# Reshaping an antibody against an ABM domain-containing protein

The target is an ABM domain-containing protein from Rhodospirillales.

Target sequence: MVTEFADILVKPGMEQDFIAGAQKSKPLFLASKGCHGMSVQRLVEEPTRFVLLVQWESVAAHEAFRATEAFTQWRANVSACFEKPPQVWHGEVVI

Starting antibody Fv, numbered sequentially along each chain: VH: EVQLVQSGAEVKKPGESLRISCKGSGYTFTYYFIEWVRQMPGKGLEWMGDIFPHNSVITYSPSFQGHVTISADKSISTAYLQWSSLKASDTAMYYCARSDNLDDWAFDYWGQGTLVTVSS VL: DIVMTQTPLSLPVTPGEPASISCKSSQSLSGRLKSNIYLTWYLQKPGQSPQLLIYWNSKRFSGVPDRFSGSGSGTDFTLKISRVEAEDVGVYYCQNTWDSLTTFGQGTKLEIK

Here is the predicted structure of the unmutated complex.
Amino acid sequence: MVTEFADILVKPGMEQDFIAGAQKSKPLFLASKGCHGMSVQRLVEEPTRFVLLVQWESVAAHEAFRATEAFTQWRANVSACFEKPPQVWHGEVVI
Amino acid sequence: EVQLVQSGAEVKKPGESLRISCKGSGYTFTYYFIEWVRQMPGKGLEWMGDIFPHNSVITYSPSFQGHVTISADKSISTAYLQWSSLKASDTAMYYCARSDNLDDWAFDYWGQGTLVTVSS
Amino acid sequence: DIVMTQTPLSLPVTPGEPASISCKSSQSLSGRLKSNIYLTWYLQKPGQSPQLLIYWNSKRFSGVPDRFSGSGSGTDFTLKISRVEAEDVGVYYCQNTWDSLTTFGQGTKLEIK
């Protein structure tokens, strides 16, 4: 089990468009093989910045998702909102 | 195969309007940005702006904001670059390109270019 | 805006010899991960549209020969051609893809001497 983190900076004024696109996309993640959860958090200190949190069985499961039509639909729903290319990494629980 | 085909060369006078086009094929047009790039005679590349055809979200370079209009008609997989009143300084080659937004925003496929000549 | 500065602006080379082009950015292009470097290289051959060579500073685009390589980090980047061929002549551009306001370097003209 790993957590995908995506650091997403949104263009000023497009925050609600991003939230709506992410909400529309949540079923696409949850239906994906090896996905155990998906959420998006808005940074309290920086309201145009968001973190996508996805629970994957493995990094390989996340990489397989990136090759699917579901991922392409996620991109179409949200990518116009991005101020910068999202930065993505993985963590595993240690405590 | 991914292709971007641009409209043909234009010879115009100052003050005239112009719209040039960029038609995408071989891929899902609404899933990628279309980028516009100017190259003045003997000069380098200048990014002008882009559009995401899915929802027509447009970003302009500060240098081109208010000087050109970017648009798209997703029903015919076509993006447009438009001037309401051309100037001699608009003489240049204009390229469209596709932006791959999966991992980075590199311009992976380019149109053949549209030469615009503005002279009296 | 991020300023991209290329050196040299003109690079005469002998076929078969290596070539090296420098690109410097006005701010760091390094992301959170070491491999996420938002620097892209293009080649514009005479009379042609630009073509993508290298993205993420070091990844070759499909069909690009392995004699082309990118390196560097932070603000200093280098495109290398291990053995220049006649088909490599043209103008090389670096580009930052750090944010939505992308910019190009001024170009480096590689030509046969």

Every structure and binding outcome here is a computational prediction, and none comes from an assay.

## Step 1: L:L33I and L:W98Y

Antibody residues carry H: (heavy) or L: (light), and target residues have no prefix. L:Leu33 rests against Trp89, and L:Trp98 against Lys84. Would the L:L33I, L:W98Y variant be predicted to bind more weakly or more strongly than the start?

Result: More strongly, by prediction. L:Ile33 touches Gln87 as well as Trp89, L:Tyr98 adds a hydrogen bond to Lys84, and L:Tyr38 gains one to Gln87. These may outweigh L:Arg32 leaving Trp89. The variant becomes the reference, the best design so far, on which new mutations are made.

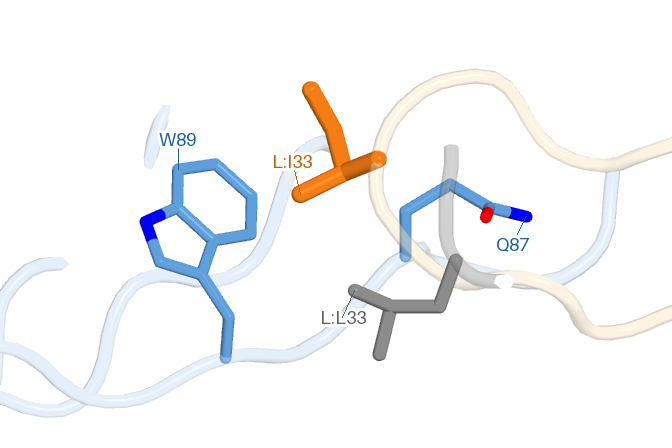
L:L33I beside Gln87 and Trp89, with the old side chain overlaid in gray, the new one in orange and target residues in blue. Throughout, dashed lines are the polar contacts of just the one model drawn; the discussion ignores those that don't recur across predictions.

## Step 2: H:F33G, H:F52L, L:D99E and L:S100T

H:Phe33 and H:Phe52 together cover Ala76, Ser79 and Ala80 on a target helix. L:Asp99 touches Lys84, and L:Ser100 hydrogen-bonds to Glu83. Do these mutations cost any predicted binding?

Result: Yes, predicted binding falls sharply. No reliable pose emerges to show why, though stripping two aromatic rings from the helix is a plausible cause.

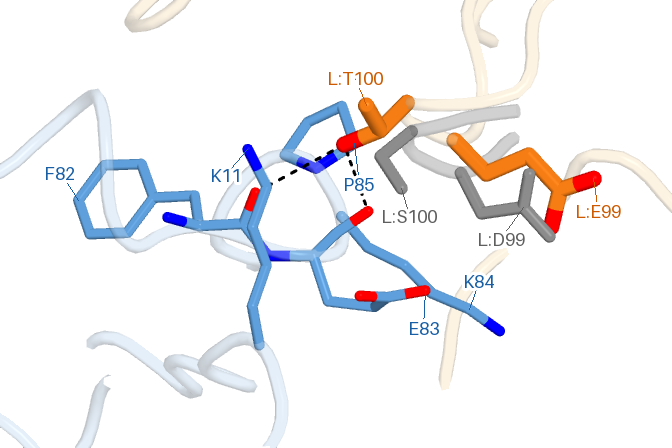
L:S100T and L:D99E with Lys11, Glu83 and Lys84.

## Step 3: H:F33M and L:I33F

H:Phe33 lies against Ser79 and Ala80, and L:Ile33 against Gln87 and Trp89. If the reference acquires these mutations, which way does modelled binding move?

Result: Probably nowhere; modelled binding stays about level, and the reference stands. H:Met33 makes no lasting contact and L:Phe33 touches only Trp89. A new hydrogen bond from H:Asn101 to Ser79 may help compensate.

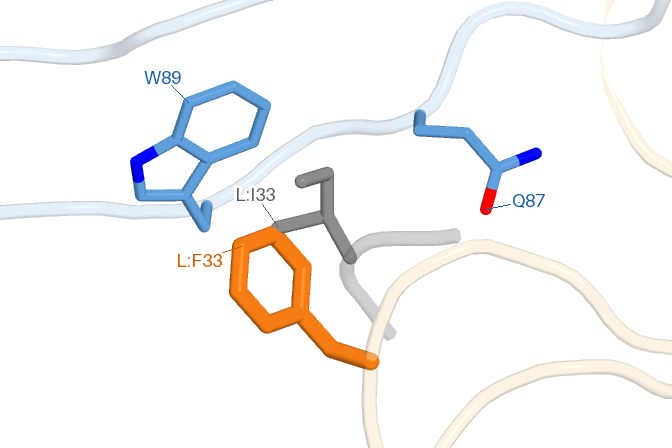
L:I33F with Gln87 and Trp89.

## Step 4: H:L102Y and L:S35R

H:Leu102, in CDR-H3, sits among Phe71, Arg75, Phe82 and Pro86, while L:Ser35 has no stable partner. How is predicted binding affected?

Result: Positively, in the prediction, and both mutations join the reference. H:Tyr102 keeps those neighbours and reaches Trp74, with which it forms a hydrogen bond. A ring with a polar tip seems to suit this largely hydrophobic patch. L:Arg35 only grazes Gln87, but nearby L:Ile33 now touches Asp7 and the L:Lys34 backbone bonds to Gln87, so either mutation could contribute.

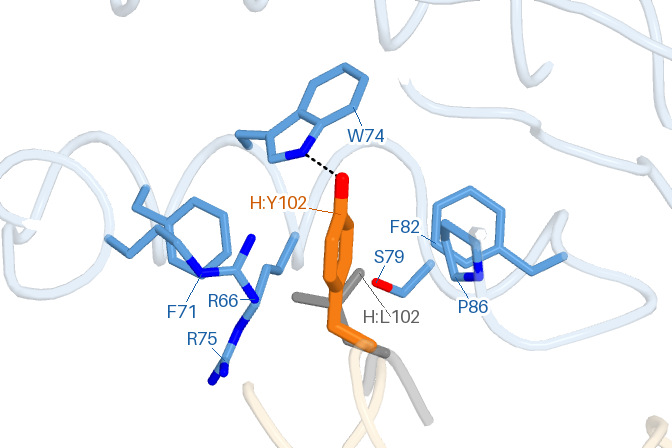
H:L102Y with Phe71, Trp74, Arg75, Phe82 and Pro86.

## Step 5: H:W105Y and L:G31L

H:Trp105 spans the target loop from Phe82 to Pro85, and L:Gly31 brushes Gln87. Is this variant expected to lose affinity?

Result: Yes, a large loss is expected. H:Tyr105 retains only Pro85, suggesting that the smaller ring cannot cover the loop. L:Leu31 meets Pro85 and Gln87, but the hydrogen bonds from L:Tyr38 and L:Tyr98 disappear, so its added bulk may also matter.

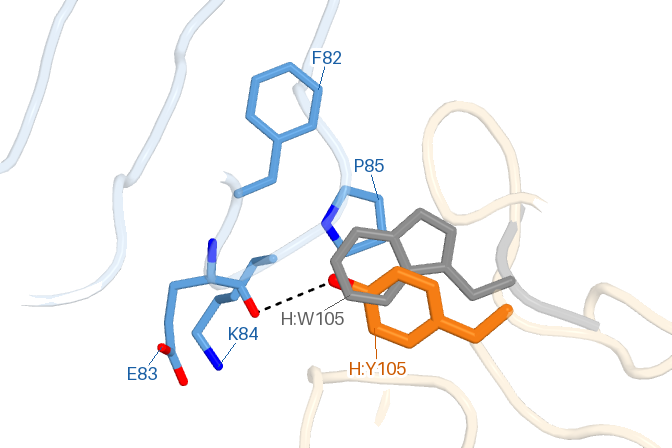
H:W105Y with Phe82, Glu83, Lys84 and Pro85.

## Step 6: L:K34R and L:Y38L

In CDR-L1, L:Lys34 lies along Val88 and Trp89, its backbone bonded to Gln87. L:Tyr38 contacts Pro85 and hydrogen-bonds to Gln87. Do the mutations raise, lower or preserve computed binding?

Result: They lower computed binding substantially. L:Arg34 contacts only Gln87, which L:Leu38 hardly reaches. The salt bridge from L:Arg32 to Asp7 and the bond from L:Tyr98 to Lys84 also go, pointing to a wider loosening of the light chain.

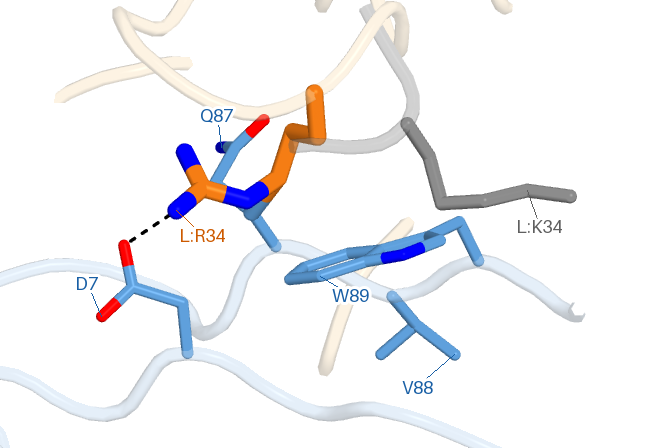
L:K34R with Asp7, Gln87, Val88 and Trp89, the old binder overlaid on the new pose.

## Step 7: H:F33V, L:Y38L, L:T97R and L:Y98N

H:Phe33 covers Ser79 and Ala80, L:Tyr38 bonds to Gln87, L:Thr97 skims Pro85, and L:Tyr98 bonds to Lys84. Would predicted binding be weaker or stronger than the reference's?

Result: Much weaker, by prediction. H:Val33 and L:Asn98 lose regular contact, L:Leu38 keeps only Pro85, and L:Arg97 adds little. The antibody shifts on the target, and H:Val57 leaves Met14. Removing three aromatic supports at once probably unseats it.

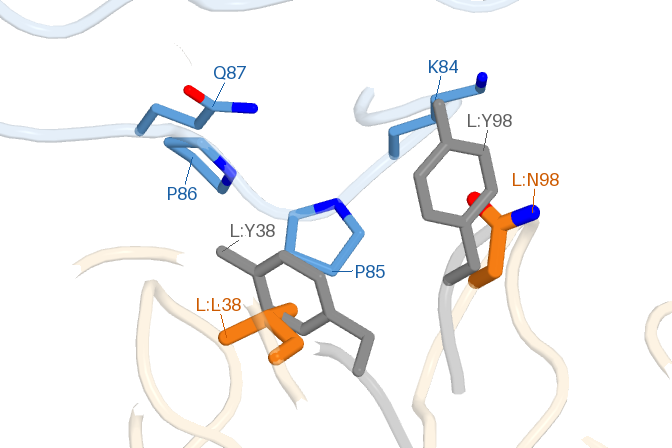
L:Y38L and L:Y98N with Lys84, Pro85, Pro86 and Gln87.

## Step 8: H:Y32D, H:Y102H, H:D103R and L:I33L

H:Tyr32 grazes Arg75, H:Tyr102 occupies the Trp74 patch, and H:Asp103 forms a salt bridge with Arg66. L:Ile33 touches Asp7, Gln87 and Trp89. Is there a predicted cost to changing them?

Result: Yes, the predicted cost is large. H:His102 keeps Phe71 and bonds to Thr72 but abandons the rest of the patch. H:Arg103 loses the salt bridge, as expected when a positive charge replaces an arginine's acidic partner. H:Asp32 finds no partner and L:Leu33 holds only Trp89. A new bridge from H:Asp104 to Arg75 is apparently not enough.

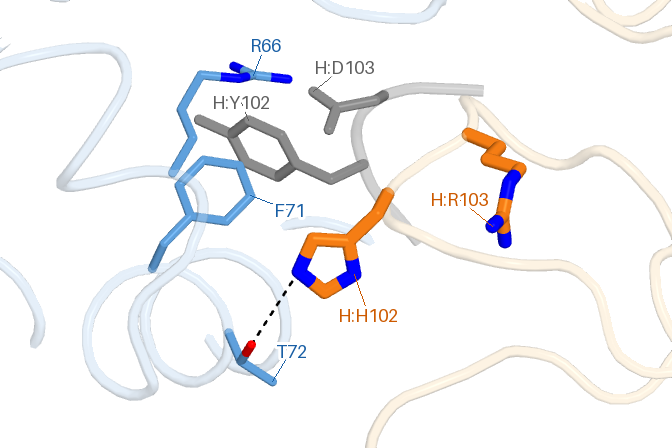
H:Y102H and H:D103R with Arg66, Phe71 and Thr72, the old binder overlaid on the new pose.

## Step 9: H:H54A and L:R32S

H:His54 just reaches Ala76. L:Arg32 pairs with Asp7 but also sits near the positive Arg49. Which direction would modelled binding take?

Result: Modelled binding stays roughly flat, and the reference is unchanged. H:Ala54 has no consistent contact, while the L:Ser32 backbone bonds to Gln87. Losing an attraction and a repulsion together may come out even.

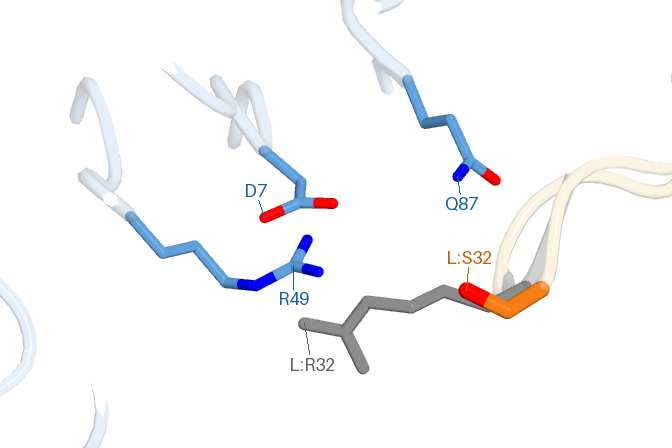
L:R32S with Asp7, Arg49 and Gln87.

## Step 10: H:F33W, H:D100N, H:N101Q and H:Y102L

H:Phe33 touches Ser79 and Ala80, H:Asp100 forms a salt bridge with Arg75, H:Asn101 brushes Ser79 and Phe82, and H:Tyr102 bonds to Trp74. How does predicted binding respond?

Result: Negatively, with a steep predicted drop. Neutral H:Asn100 gives up the salt bridge, H:Leu102 loses Trp74 and Pro86, and H:Trp33 touches only Ala80. H:Gln101 remains peripheral. The combined losses in CDR-H3 are a likely cause.

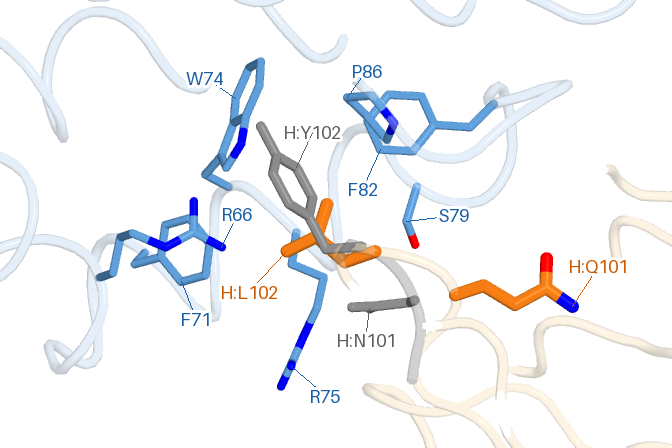
H:Y102L and H:N101Q with Phe71, Trp74, Arg75, Ser79 and Phe82.

## Step 11: H:H54F, H:N101E, H:D103Q and L:Y98Q

H:His54 and H:Asn101 lightly touch the target around Ala76 and Ser79. H:Asp103 pairs with Arg66, and L:Tyr98 bonds to Lys84. Does the variant lose computed affinity?

Result: Yes, computed affinity is far lower. With no dependable pose, contacts cannot explain it, although glutamine at H:103 lacks the charge to form a salt bridge with Arg66.

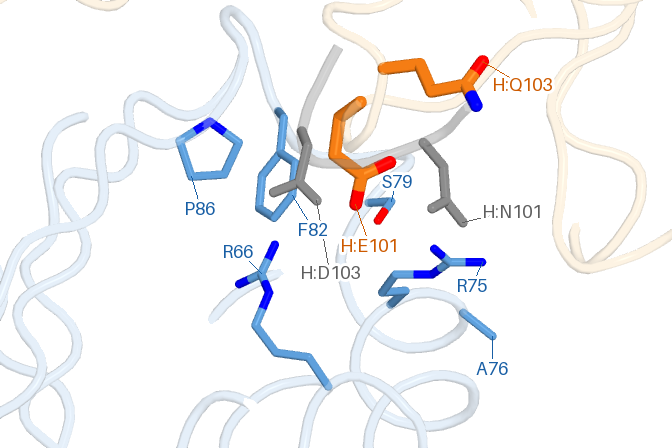
H:N101E and H:D103Q overlaid on the earlier pose, with Arg66, Arg75, Ser79 and Phe82.

## Step 12: H:F52Y and L:R32E

H:Phe52, in CDR-H2, covers Ala76 and Ala80, while L:Arg32 lies near Asp7 and Arg49. Is predicted binding raised, lowered or preserved?

Result: Roughly preserved, in the prediction, so the reference stays. H:Tyr52 covers the same alanines, suggesting that either ring serves. L:Glu32 loses the Asp7 bridge and merely skims Gln87, another sign that this position need not be positive.

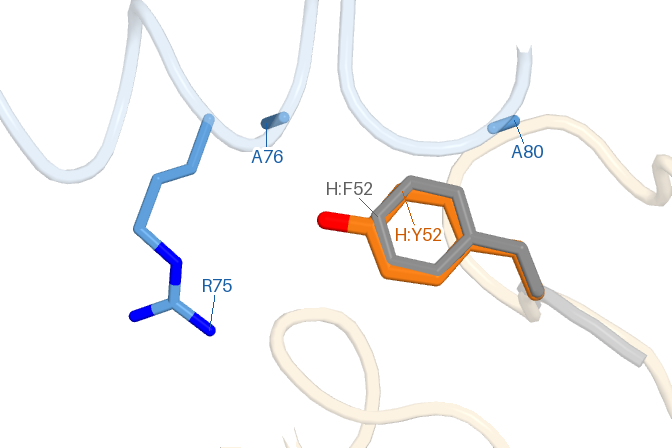
H:F52Y with Arg75, Ala76 and Ala80.

## Step 13: L:Y38F and L:S100T

L:Tyr38 lies against Pro85 and Gln87, hydrogen-bonding to the latter. L:Ser100, in CDR-L3, bonds to Glu83. Would this variant be expected to bind more weakly or more strongly?

Result: Probably neither; expected binding is about equal, and neither mutation is kept. L:Thr100 still bonds to the Glu83 backbone. L:Phe38 loses the hydrogen bond but keeps its packing. Set beside the leucine variants of steps 6 and 7, this suggests that the ring matters more than its hydroxyl.

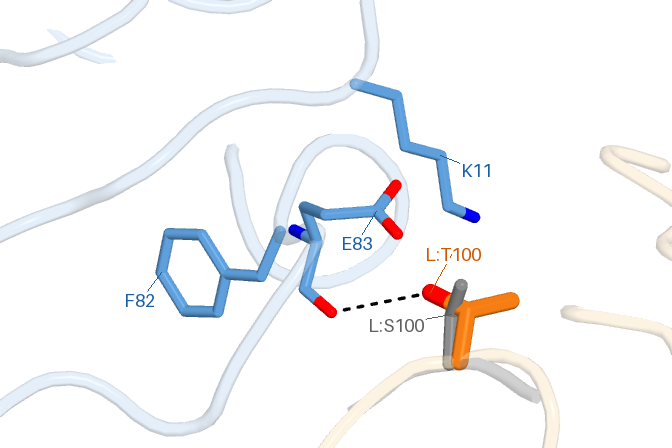
L:S100T with Lys11, Phe82 and Glu83.

## Step 14: H:Y102N and H:D103G

H:Tyr102 fills the patch around Phe71, Trp74 and Phe82, beside the bridge from H:Asp103 to Arg66. Does replacing both cost any modelled binding?

Result: Yes, much modelled binding is lost, and the pose is too uncertain to read. Asparagine presumably cannot replace the ring's surface, and glycine offers Arg66 no charge.

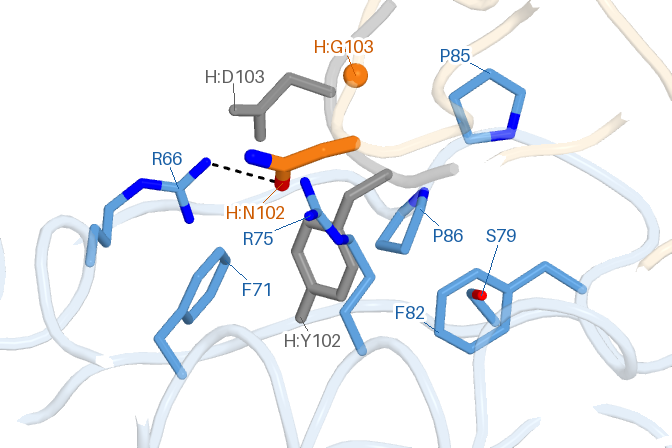
H:Y102N and H:D103G with Arg66, Phe71, Arg75 and Phe82.

## Step 15: H:H54L, H:N101G, L:N36Y and L:S100R

H:His54 grazes Ala76, H:Asn101 skims Ser79 and Phe82, L:Asn36 has no regular partner, and L:Ser100 bonds to Glu83. Which way would predicted binding move?

Result: Upward, by prediction, making this the new reference. H:Leu54 settles on Ala76, the H:Gly101 backbone bonds to Ser79, and L:Tyr36 lies on Gln87 while bonding to the Val88 backbone. H:Tyr32 and the H:Asp100 backbone gain bonds to Arg75, perhaps because glycine lets CDR-H3 fit closer.

These gains apparently outweigh the costs: L:Arg100 gives up Glu83 and sits near the like-charged Lys11, and H:Tyr31 loses its bond to Glu69. No single mutation can take the credit.

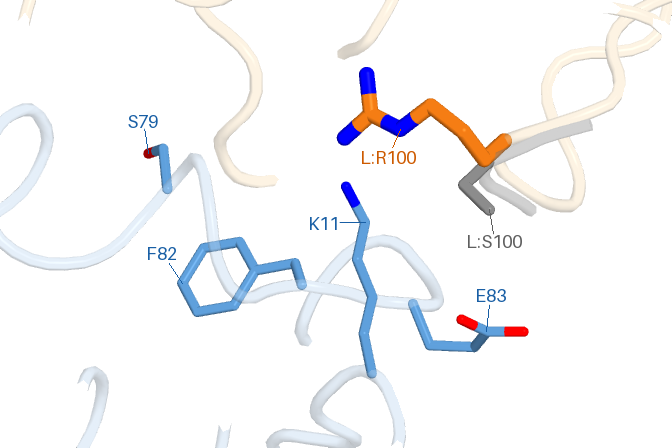
L:S100R with Lys11, Ser79, Phe82 and Glu83.

## The final design

The step 15 variant is the best overall, with a confidently modelled interface and far better predicted binding than the start. It carries H:H54L, H:N101G, H:L102Y, L:L33I, L:S35R, L:N36Y, L:W98Y and L:S100R.

Final sequence: VH: EVQLVQSGAEVKKPGESLRISCKGSGYTFTYYFIEWVRQMPGKGLEWMGDIFPLNSVITYSPSFQGHVTISADKSISTAYLQWSSLKASDTAMYYCARSDGYDDWAFDYWGQGTLVTVSS VL: DIVMTQTPLSLPVTPGEPASISCKSSQSLSGRIKRYIYLTWYLQKPGQSPQLLIYWNSKRFSGVPDRFSGSGSGTDFTLKISRVEAEDVGVYYCQNTYDRLTTFGQGTKLEIK

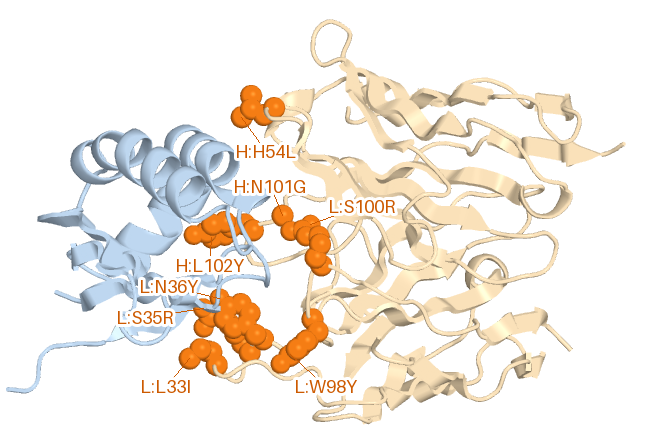
The final complex, with the target in pale blue, the antibody in pale orange and side chains that differ from the start as orange spheres.

## What this target wants

Every step combines mutations, so preferences at single positions are inferences.

In CDR-H3, the predictions favor tyrosine at H:102 for the hydrophobic patch around Trp74, and tryptophan at H:105 across the Phe82 to Pro85 loop. They also favor aspartates at H:100 and H:103, facing Arg75 and Arg66.

Along the helix bearing Ala76 and Ala80, they favor nonpolar cover: phenylalanine or tyrosine at H:52, leucine at H:54 and phenylalanine at H:33, where methionine is tolerated. Glycine at H:101 fits beside Ser79.

At Pro85 and the Gln87 to Trp89 strand, they favor a ring at L:38, a hydrophobic residue at L:33, and hydrogen bonds to the target backbone, as from L:Arg35 and L:Tyr36. L:32 and L:100 look permissive.

The changes to avoid are those that accompany large predicted losses: removing the charge at H:100 or H:103, shrinking H:Tyr102 or H:Trp105, replacing the L:38 ring with leucine, or stripping several aromatic contacts at once.